# Reshaping an antibody against a RelE/ParE family toxin

## The starting design

The starting design is an antibody Fv set against a bacterial RelE/ParE family toxin from a type II toxin-antitoxin system. Nothing here was measured: both the structures and the outcomes are computed predictions.

Target sequence: MEFIEFSHFAKNLSLLGDDDEYLDLQLHLMERPESGAVIPGSGGLRKLRWAGSGRGKRGGLRLIYYYVTAEGQILLLHLYAKNEMEDLDSQMTRQLKQLVTEHLV

Starting design: VH: QVQLVQSGAEVKKTGSSVKVSCKASGYNSTNLVYHWVRQAPGQALEWMGHFVPQYDKAKYNDKFKGRVTLTVDRSMSTAYMELSSLRSEDTAMYYCKTTLGMLDYWGQGTMVTVSS VL: DIVMTQSPDSLAVSLGERATINCKSSQSLSGYVEDKDDLTWYQQKPGQPPKLLIYWASKRASGVPDRFSGSGSGTDFTLTISSLQAEDVAVYYCQNYNPGGLTFGQGTKVEIK

Here is the predicted structure of the unmutated complex.
């Protein structure tokens, strides 16, 4: 599985805390690439509600990603904490959809 | 439509080693996580470990305490499980498996019989 | 480490009757993804590799008949076969995935009474 980090994800990667947590997230997506729910009207963006690998912390993370099934790629589009945003707004959704479109061309 | 084809049955003596192969086809094997699961006759399934070719990294069930070595030949799309210092209780069917999306793929199994 | 315990070890049910298999985990299975239990049910017939029935505790895999259903959350899970058929005679396993590996229950053998 190839993971491609986009700017909104990369800027917030420290929210995962350490490299072991990021590795656990990657391993999860390798085994369960379709575990995130498809966001309606987004052209296939998925939202994963990441609770963590064993810390038991409240206020989980939200990952927005796109799974490119034909190429075995995961586009890591956005990462944010639950308390920052309930759902993506339509402007952000449009921006992330555009990034996916440009990547697939 | 990943296919996993395993090597043939093995008969081994105690104290020797066995190496089971698992060839993947129908998808890019470097994107898969390979699990190895064994099942002694009439017994439950037992996870042995996994190998992640992308990171060249294995994880093992501690029960096997360094007797298991998992590798992947990326050019041949083939995963390998080697079990050393064989005992009679290692007699089992050995499976490779992987998951892609909601689809679950198992090899046909390799019977390994260990006799003194 | 997570321990998966199934009950009963074996079960005899008349054709057309309901079969119920329980799986209990030593820890909550909802720890990695919020509101998602990574609990899988497998069916295994003699001489065959396991076949996926249920994933995410309650989602039927493609091609699995409607008589199979999964339920439960946290530590307590159930596989139900609403009307047992002859082809359902098999051993059933619950399984959890986490980054630490796969954990299987000990299996439940289902037979015709």
């Amino acid at each position: 599985m190839e993971f491609i980090e986009f700017s909104h994800f990369a800027k917030n990667l420290s929210l995962l805390g350490d490299d072991d947590e990021y590795l656990d997230l990657q391993l999860h997506l390798m085994e369960r690439p379709e575990s995130g729910a498809v966001i309606p009207g987004s052209g296939g963006l998925r939202k994963l509600r990441w609770a963590g690998s064993g810390r038991g912390k409240r206020g989980g993370l939200r990952l927005i990603y796109y799974y490119v099934t034909a190429e075995g790629q995961i586009l890591l589009l956005h990462l944010y904490a639950k308390n920052e945003m309930e759902d993506l707004d339509s402007q952000m959704t449009r921006q992330l959809k555009q990034l996916v479109t440009e990547h697939l061309v | 439509q990943v296919q996993l084809v395993q090597s043939g049955a093995e008969v081994k003596k105690t104290g020797s080693s066995v190496k089971v192969s698992c060839k993947a086809s129908g998808y890019n094997s470097t994107n898969l996580v390979y699990h190895w699961v064994r099942q002694a006759p009439g017994q439950a399934l037992e996870w042995m470990g996994h190998f992640v070719p992308q990171y060249d990294k294995a994880k093992y069930n501690d029960k096997f305490k360094g007797r298991v070595t998992l590798t992947v030949d990326r050019s041949m799309s083939t995963a390998y499980m080697e079990l050393s210092s064989l005992r009679s209780e290692d007699t089992a069917m050995y499976y490779c498996k992987t998951t892609l999306g909601m689809l679950d793929y198992w090899g046909q199994g390799t019977m390994v019989t260990v006799s003194s | 480490d997570i321990v998966m315990t199934q009950s009963p070890d074996s079960l005899a049910v008349s054709l057309g009757e309901r079969a119920t298999i329980n799986c209990k985990s030593s820890q909550s299975l909802s720890g990695y993804v919020e509101d998602k239990d990574d609990l899988t049910w497998y069916q295994q017939k003699p001489g065959q590799p396991p076949k996926l029935l249920i994933y995410w505790a309650s989602k039927r895999a493609s091609g699995v008949p409607d008589r199979f259903s999964g339920s439960g959350s946290g530590t307590d899970f159930t596989l139900t076969i609403s009307s047992l058929q002859a082809e359902d005679v098999a051993v059933y396993y619950c399984q959890n995935y986490n980054p630490g590996g796969l954990t299987f229950g000990q299996g439940t053998k289902v037979e015709i009474k």

Antibody residues are marked HC (heavy chain) or LC (light chain), and unmarked residues belong to the target. Numbering runs sequentially along each chain.

The heavy chain covers a target helix, with HC Val33, HC Val52 and HC Tyr55 lying along Leu23, Leu27 and Met30. HC His35 hydrogen-bonds to Glu31, while HC Asn31 and HC Gln54 hold the N-terminal Met1. On the light chain, LC Tyr32 and LC Glu34 pair their backbones with Ala51 and Arg49, and salt bridges join LC Glu34 to Arg62 and LC Asp38 to Arg32.

Each mutant is built on the best design so far and compared with it. Only improvements are carried forward.

## HC Thr30His and HC Leu100Phe

HC Thr30 only grazes Met1, as HC Leu100 does Tyr67. With larger rings at both positions, the mutant is classed as affinity-neutral in the prediction.

HC His30 finds no lasting partner, while HC Phe100 reaches Gly72. Elsewhere, HC Tyr27 gains a hydrogen bond to the Ala70 backbone and HC Asn31 loses its bond to Met1, so gains and losses may cancel.

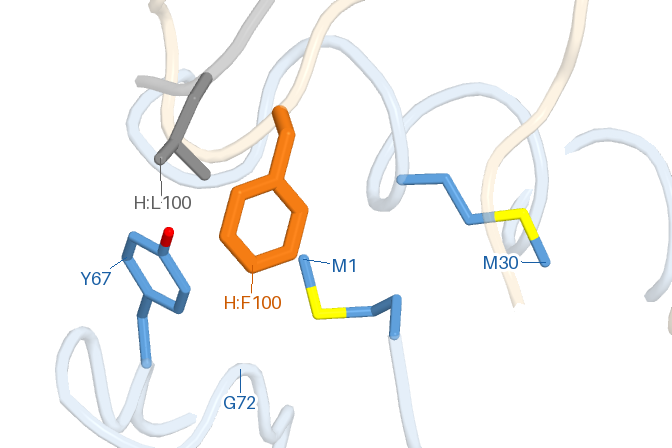
HC Leu100Phe with target Met1, Met30, Tyr67 and Gly72; close-ups show the old side chain in gray, the new one in orange and target residues in blue. Each close-up shows one of several predicted models, with close polar atoms joined by dashes; the text counts only contacts that most of the models share.

## HC Thr30Asn and HC Tyr55Phe

HC Thr30 sits at the fringe by Met1, and HC Tyr55 rests against Leu23 while hydrogen-bonding to Gln26. This pair is a predicted improvement on the starting design, and both mutations are kept.

HC Phe55 gives up the hydrogen bond and lies against both Leu23 and Gln26. HC Asn30 makes no stable contact, so the likelier explanation is that a plain ring suits this largely nonpolar face, though neither change is tested alone.

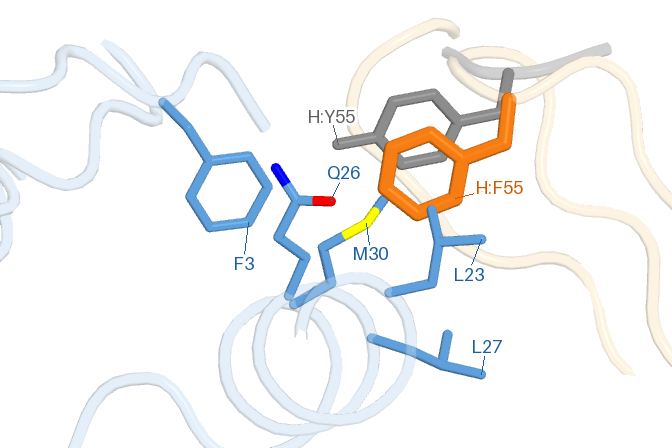
HC Tyr55Phe with target Phe3, Leu23, Gln26, Leu27 and Met30.

## HC Val33Ile, HC Gly101Asn and LC Gly100Arg

HC Val33 touches Leu27, Met30 and Glu31. HC Gly101 skims the surface around Pro33, and LC Gly100 has no regular partner. Against the target, this mutant is predicted to perform better than the best design so far, and it takes over.

HC Ile33 brings more bulk to the same neighbours. HC Asn101 forms a backbone hydrogen bond with Glu31 and touches Pro33 and Glu34. LC Arg100 makes a salt bridge to Asp24, despite the like charge of nearby Arg55. Any of these could contribute.

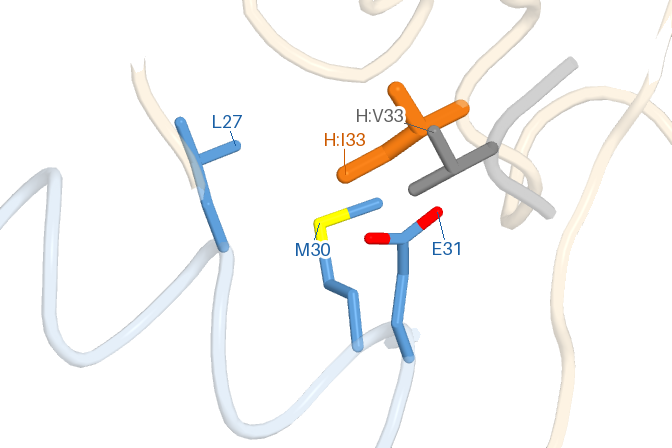
HC Val33Ile with target Leu27, Met30 and Glu31.

## LC Tyr32Leu and LC Glu34Asp

LC Tyr32 nestles among Asp24, Trp50, Gly52 and Ser53, with backbone bonds to Ala51 and Gly52. LC Glu34 pairs with the Arg49 backbone and the charge of Arg62. The prediction classes this mutant as affinity-reducing.

LC Leu32 retains only Trp50, and LC Asp34 scarcely reaches Arg49. Losing the backbone bonds and the salt bridge probably explains the drop. Aspartate has glutamate's charge but a shorter reach.

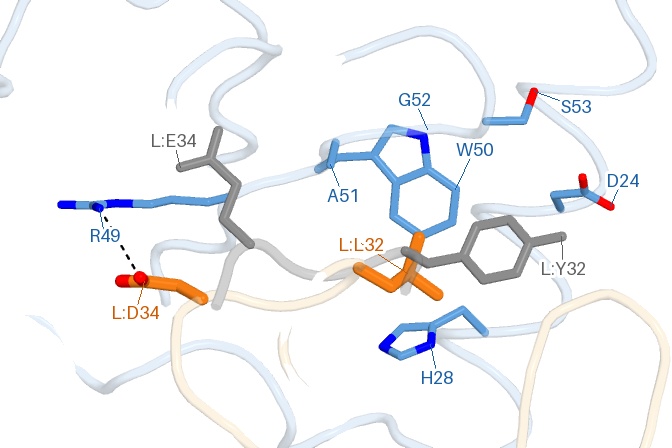
LC Tyr32Leu and LC Glu34Asp with target Asp24, His28 and Arg49 through Ser53.

## HC Met102Phe and LC Pro99Tyr

HC Met102 lies against Arg32 and Ser35, and LC Pro99 against Leu27. The computed result is an improvement on the best design so far, so both mutations stay.

HC Phe102 keeps the same partners. LC Tyr99 spreads across Leu27, His28 and Glu31 and hydrogen-bonds to the last. That broader coverage plausibly helps outweigh the loss of the salt bridge from LC Asp38 to Arg32, although the credit cannot be split between the mutations.

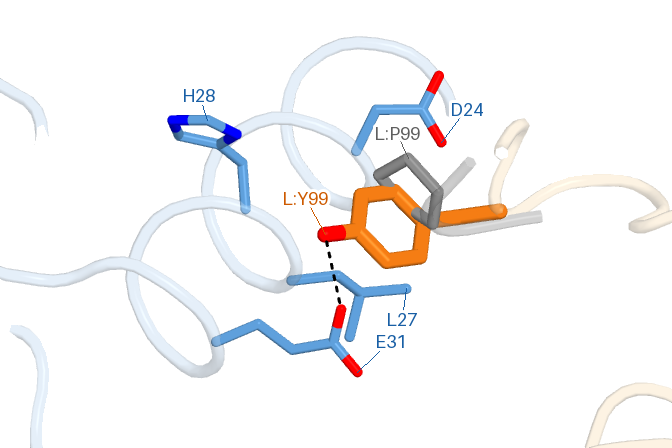
LC Pro99Tyr with target Asp24, Leu27, His28 and Glu31.

## HC Asn31Thr and HC Leu100Phe

HC Asn31 hydrogen-bonds to the Met1 backbone, and HC Leu100 now rests on Pro33. This mutant is expected to perform on par with the best design so far.

HC Thr31 touches Met1 without the bond, and HC Phe100 stays on Pro33. HC Asn101 also loses hydrogen bonds to Arg32 and Glu34. Either these bonds matter little or the larger ring compensates.

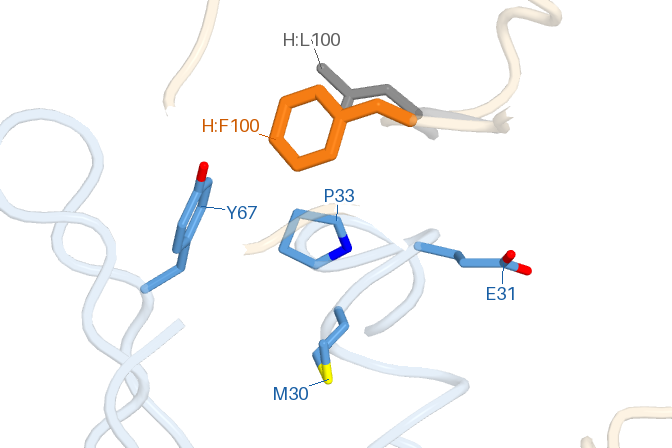
HC Leu100Phe with target Met30, Glu31, Pro33 and Tyr67.

## HC Gln54Leu, HC Thr99Val, HC Leu100Phe and LC Leu102Gln

HC Gln54 touches Met1 and Met30 and bonds to the Met1 backbone. HC Thr99 brushes Glu31 and Arg32, HC Leu100 meets Pro33, and LC Leu102 has no lasting target contact. The mutant is predicted to be affinity-enhancing, and all four mutations carry forward.

HC Leu54 trades the hydrogen bond for a place among Met1, Phe3 and Met30. HC Val99 settles against Glu31, HC Phe100 remains on Pro33, and LC Gln102 stays unengaged. Better nonpolar packing is a reasonable guess. HC Leu100Phe has already appeared in neutral mutants, so it is unlikely to be the whole story.

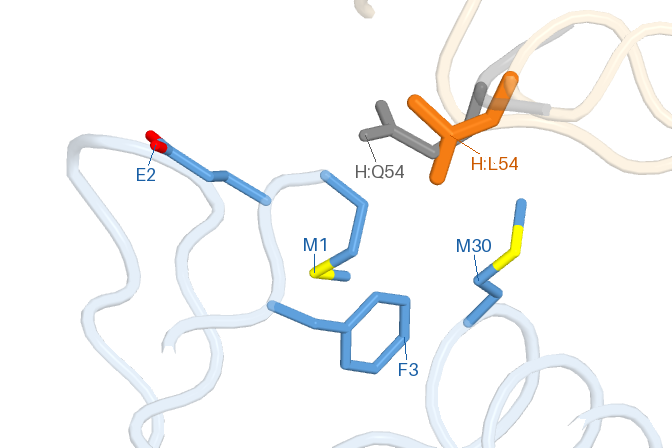
HC Gln54Leu with target Met1, Glu2, Phe3 and Met30.

## LC Gly31Asn and LC Glu34Gln

LC Gly31 lightly touches Ala51 and Gly52, while LC Glu34 holds Arg49 and Arg62. The model shows essentially no change from the best design so far.

LC Asn31 remains peripheral. LC Gln34 preserves the backbone pairing with Arg49 and replaces the Arg62 salt bridge with a hydrogen bond. Set beside the aspartate mutant, this suggests that length matters more than charge here.

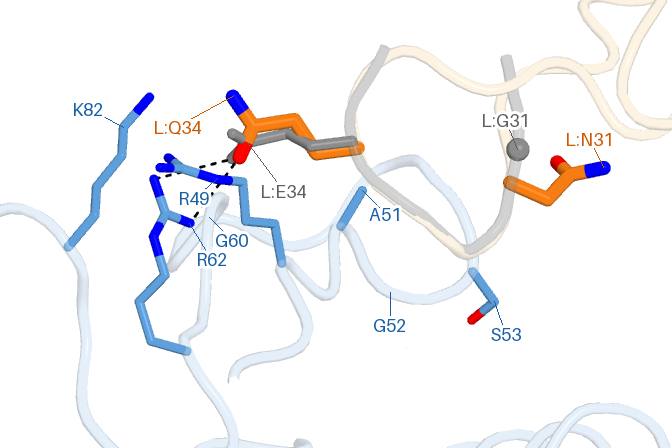
LC Glu34Gln and LC Gly31Asn with target Arg49, Ala51, Gly52, Ser53 and Arg62.

## LC Tyr99Phe and LC Arg100Gln

LC Tyr99 covers Leu27, His28 and Glu31, bonding to Glu31, and LC Arg100 now forms salt bridges with Glu21 and Asp24. Against the target, the mutant's predicted performance is about level with the best design so far.

LC Phe99 covers the same surface without the hydrogen bond, hinting that the ring is what counts. LC Gln100 hydrogen-bonds to Asp24 and Arg55, and relief from the repulsion with Arg55 may offset the lost salt bridges.

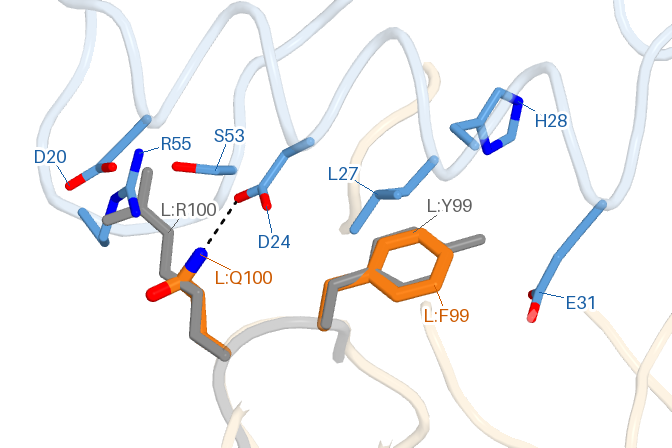
LC Tyr99Phe and LC Arg100Gln with target Asp24, Leu27, His28, Glu31 and Arg55.

## HC Tyr27Met, HC His50Ala and LC Tyr99Arg

HC Tyr27 grazes Met1 and Tyr67, HC His50 grazes Leu27, and LC Tyr99 sits on the helix at Leu27, His28 and Glu31. The computed classification is affinity-reducing.

Both heavy-chain positions lose their faint contacts. LC Arg99 gains a salt bridge to Glu31 and a hydrogen bond to His28, but brings positive charge close to Arg32. That repulsion, the missing ring or the lost bridge from LC Arg100 to Glu21 could be responsible.

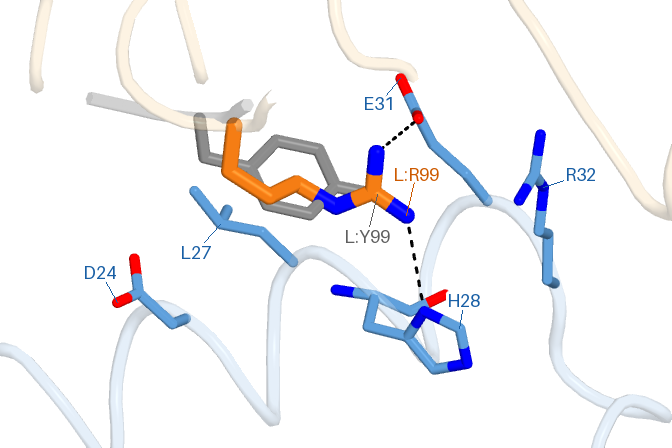
LC Tyr99Arg with target Asp24, Leu27, His28, Glu31 and Arg32.

## HC Phe55Trp and LC Tyr32Asp

HC Phe55 fits among Phe3, Leu23, Gln26 and Leu27, and LC Tyr32 spans from Asp24 to Trp50, Gly52 and Ser53. This pair is a predicted regression from the best design so far.

HC Trp55 gains Met30 but loses Phe3. LC Asp32 keeps the backbone bonds yet puts a negative charge beside Asp24, which is probably unfavorable. The links from LC Tyr99 to Glu31 and from LC Arg100 to Glu21 also suffer, losing a hydrogen bond and a salt bridge respectively.

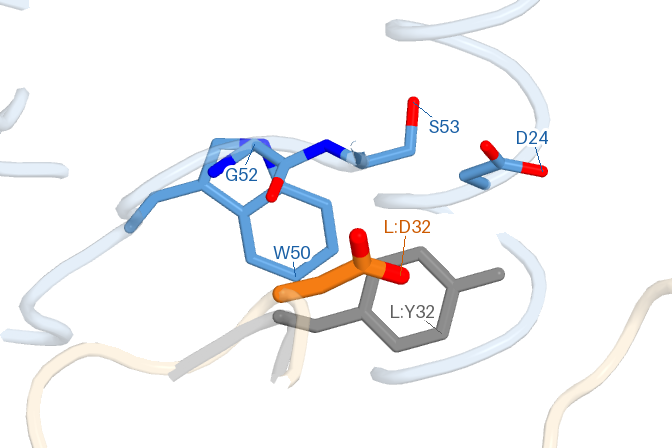
LC Tyr32Asp with target Asp24, Trp50, Gly52 and Ser53.

## HC Leu32Asn and LC Tyr32Arg

HC Leu32 only just reaches Met30, while LC Tyr32 lies between Asp24 and the stretch from Trp50 to Ser53. The mutant is modelled as performing about as well as the best design so far.

HC Asn32 has no stable partner. LC Arg32 loses Gly52 and Ser53, keeps Trp50 and the Ala51 backbone bond, and adds salt bridges to Glu21 and Asp24. Complementary charge seems able to stand in for the ring.

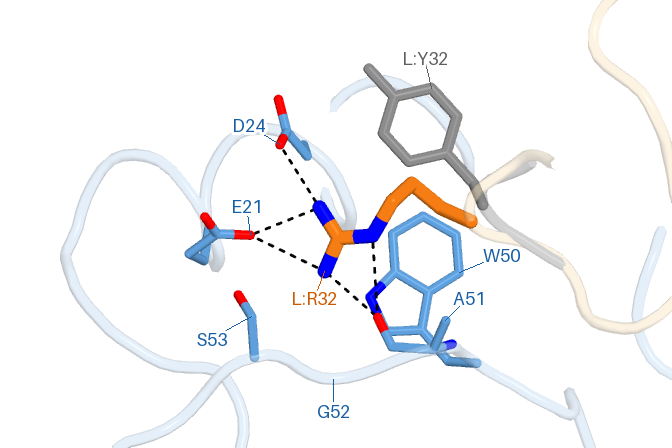
LC Tyr32Arg with target Glu21, Asp24 and Trp50 through Ser53.

## HC Asn31Arg and LC Asn98Met

HC Asn31 bonds to the Met1 backbone, and LC Asn98 makes no consistent target contact. The prediction puts this mutant in the affinity-neutral class.

HC Arg31 loses the bond but touches Met1 and Gly72, while LC Met98 remains unengaged. As with threonine at HC position 31, the hydrogen bond appears dispensable.

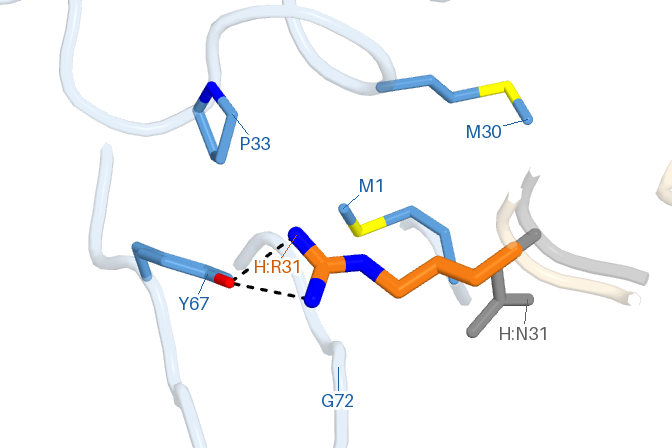
HC Asn31Arg with target Met1, Met30, Pro33, Tyr67 and Gly72.

## LC Tyr32Ser and LC Tyr97Leu

LC Tyr32 contacts Asp24, Trp50, Gly52 and Ser53, and LC Tyr97 hydrogen-bonds to Glu31. Replacing both is a computed step back from the best design so far.

LC Ser32 keeps the backbone bonds but lies against Trp50 alone. LC Leu97 lets go of Glu31 and merely brushes Arg32. Either loss could matter, and intact backbone pairing is apparently not enough to cover them.

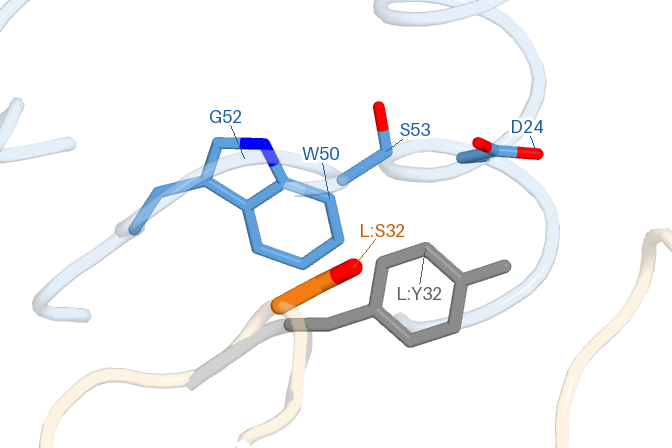
LC Tyr32Ser with target Asp24, Trp50, Gly52 and Ser53.

## HC Leu54Val, HC Asn101Ser, LC Gly31Pro and LC Trp56Thr

HC Leu54 sits among Met1, Phe3 and Met30, and HC Asn101 bonds to Glu31 and Glu34. LC Gly31 skims Ala51 and Gly52, and LC Trp56 leans on Ser35. This mutant is expected to roughly match the best design so far.

HC Ser101 preserves the hydrogen bonds and LC Pro31 stays marginal. HC Val54 keeps only Met30, and LC Thr56 loses touch with the target. Small gains elsewhere do not clearly explain why these losses are tolerated.

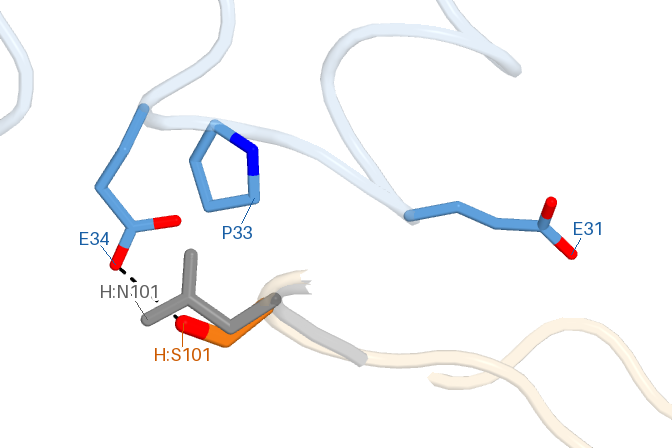
HC Asn101Ser with target Glu31, Pro33 and Glu34.

## HC Leu32Arg, HC Leu54Phe, HC Phe100Tyr and LC Tyr99Glu

HC Leu32 brushes Met30, HC Leu54 meets Met1, Phe3 and Met30, HC Phe100 rests on Pro33, and LC Tyr99 covers Leu27, His28 and Glu31. The combination is predicted to be affinity-reducing.

HC Arg32 finds no partner, HC Phe54 adds Glu2, and HC Tyr100 gains a hydrogen bond to Tyr67. LC Glu99 bonds to His28 but leaves Glu31. An acid between Asp24 and Glu31 is a plausible culprit, though HC Ile33 also loses Met30.

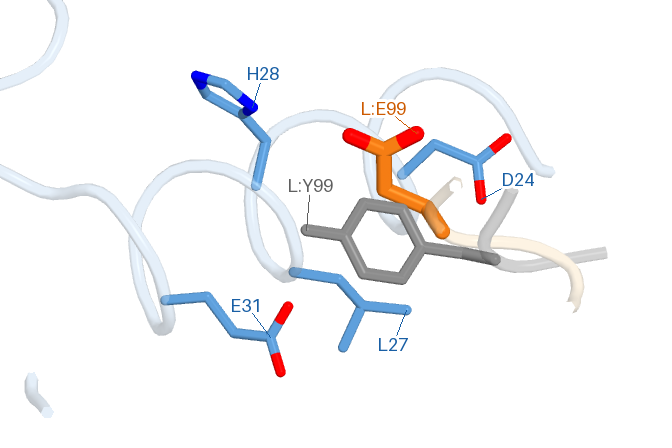
LC Tyr99Glu with target Asp24, Leu27, His28 and Glu31.

## HC Ile33Val, HC Val52Ile, HC Phe102Leu and LC Glu34Gln

HC Ile33 and HC Val52 share Leu27 and Met30, with the former also on Glu31. HC Phe102 covers Arg32 and Ser35, and LC Glu34 holds Arg49 and Arg62. The modelled result is a regression from the best design so far.

HC Val33 and HC Ile52 keep their partners, but HC Leu102 loses Ser35. HC Phe55 also slips off Leu27, and HC Phe100 off Pro33. LC Gln34 again hydrogen-bonds to Arg62, as it does in an earlier neutral mutant, so disturbed heavy-chain packing is the likelier cause.

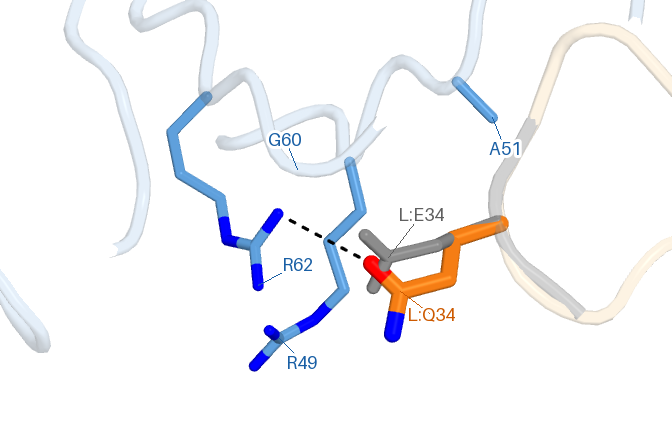
LC Glu34Gln with target Arg49, Ala51, Gly60 and Arg62.

## HC Ile33His, HC Phe100Val, LC Tyr99Trp and LC Arg100Asp

HC Ile33 and LC Tyr99 both meet the helix around Leu27 and Glu31, HC Phe100 touches Pro33, and LC Arg100 pairs with Glu21 and Asp24. Against the target, this mutant is predicted to perform worse than the best design so far.

HC His33 bonds to Glu31 but loses Met30, and HC Val100 no longer reaches Pro33. LC Trp99 still covers the helix. LC Asp100 gains a salt bridge to Arg55 while facing the like charge of Asp24. Lost packing and repulsion may both contribute.

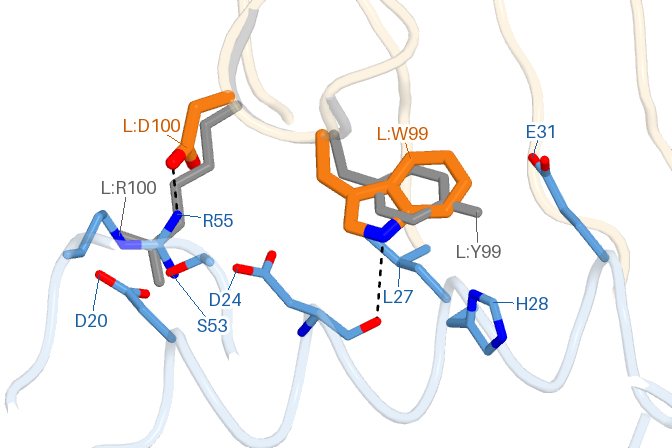
LC Tyr99Trp and LC Arg100Asp with target Asp24, Leu27, His28, Glu31 and Arg55.

## The final design

The best design overall is the one completed by HC Gln54Leu, HC Thr99Val, HC Leu100Phe and LC Leu102Gln. It inherits HC Thr30Asn, HC Val33Ile, HC Tyr55Phe, HC Gly101Asn, HC Met102Phe, LC Pro99Tyr and LC Gly100Arg. It is predicted to be far better than the start, and its interface is modelled with confidence.

Final design: VH: QVQLVQSGAEVKKTGSSVKVSCKASGYNSNNLIYHWVRQAPGQALEWMGHFVPLFDKAKYNDKFKGRVTLTVDRSMSTAYMELSSLRSEDTAMYYCKTVFNFLDYWGQGTMVTVSS VL: DIVMTQSPDSLAVSLGERATINCKSSQSLSGYVEDKDDLTWYQQKPGQPPKLLIYWASKRASGVPDRFSGSGSGTDFTLTISSLQAEDVAVYYCQNYNYRGQTFGQGTKVEIK

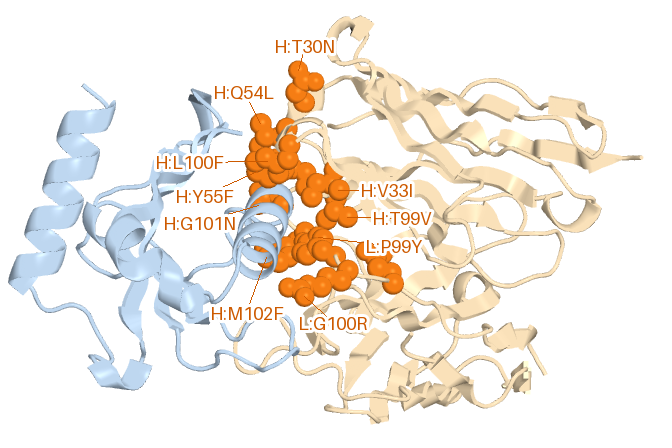
The whole final complex, with the target in pale blue, the binder in pale orange and side chains that differ from the start as orange spheres.

## What this target wants from a binder

Because mutations come in groups, the preferences at single positions are inferences. The predictions favor nonpolar cover over Phe3, Leu23, Leu27 and Met30, supplied by HC Ile33, HC Val52, HC Leu54 and HC Phe55. They also favor HC Phe100 and HC Phe102 on the loop from Arg32 to Ser35. Glu31 takes hydrogen bonds from HC His35, LC Tyr97 and the backbone of HC position 101, where asparagine or serine also reaches Glu34.

On the light chain, the predictions favor tyrosine or phenylalanine at LC position 99, and glutamate or glutamine at LC position 34 to reach Arg62. Near Asp24, they accept tyrosine or arginine at LC position 32 and arginine or glutamine at LC position 100.

The features to avoid, going by the mutants predicted to bind less well, are acids near Asp24, either charge at LC position 99, shorter side chains at LC positions 32 and 34, and changes that pull the heavy chain's rings away from Phe3, Leu27 or Pro33.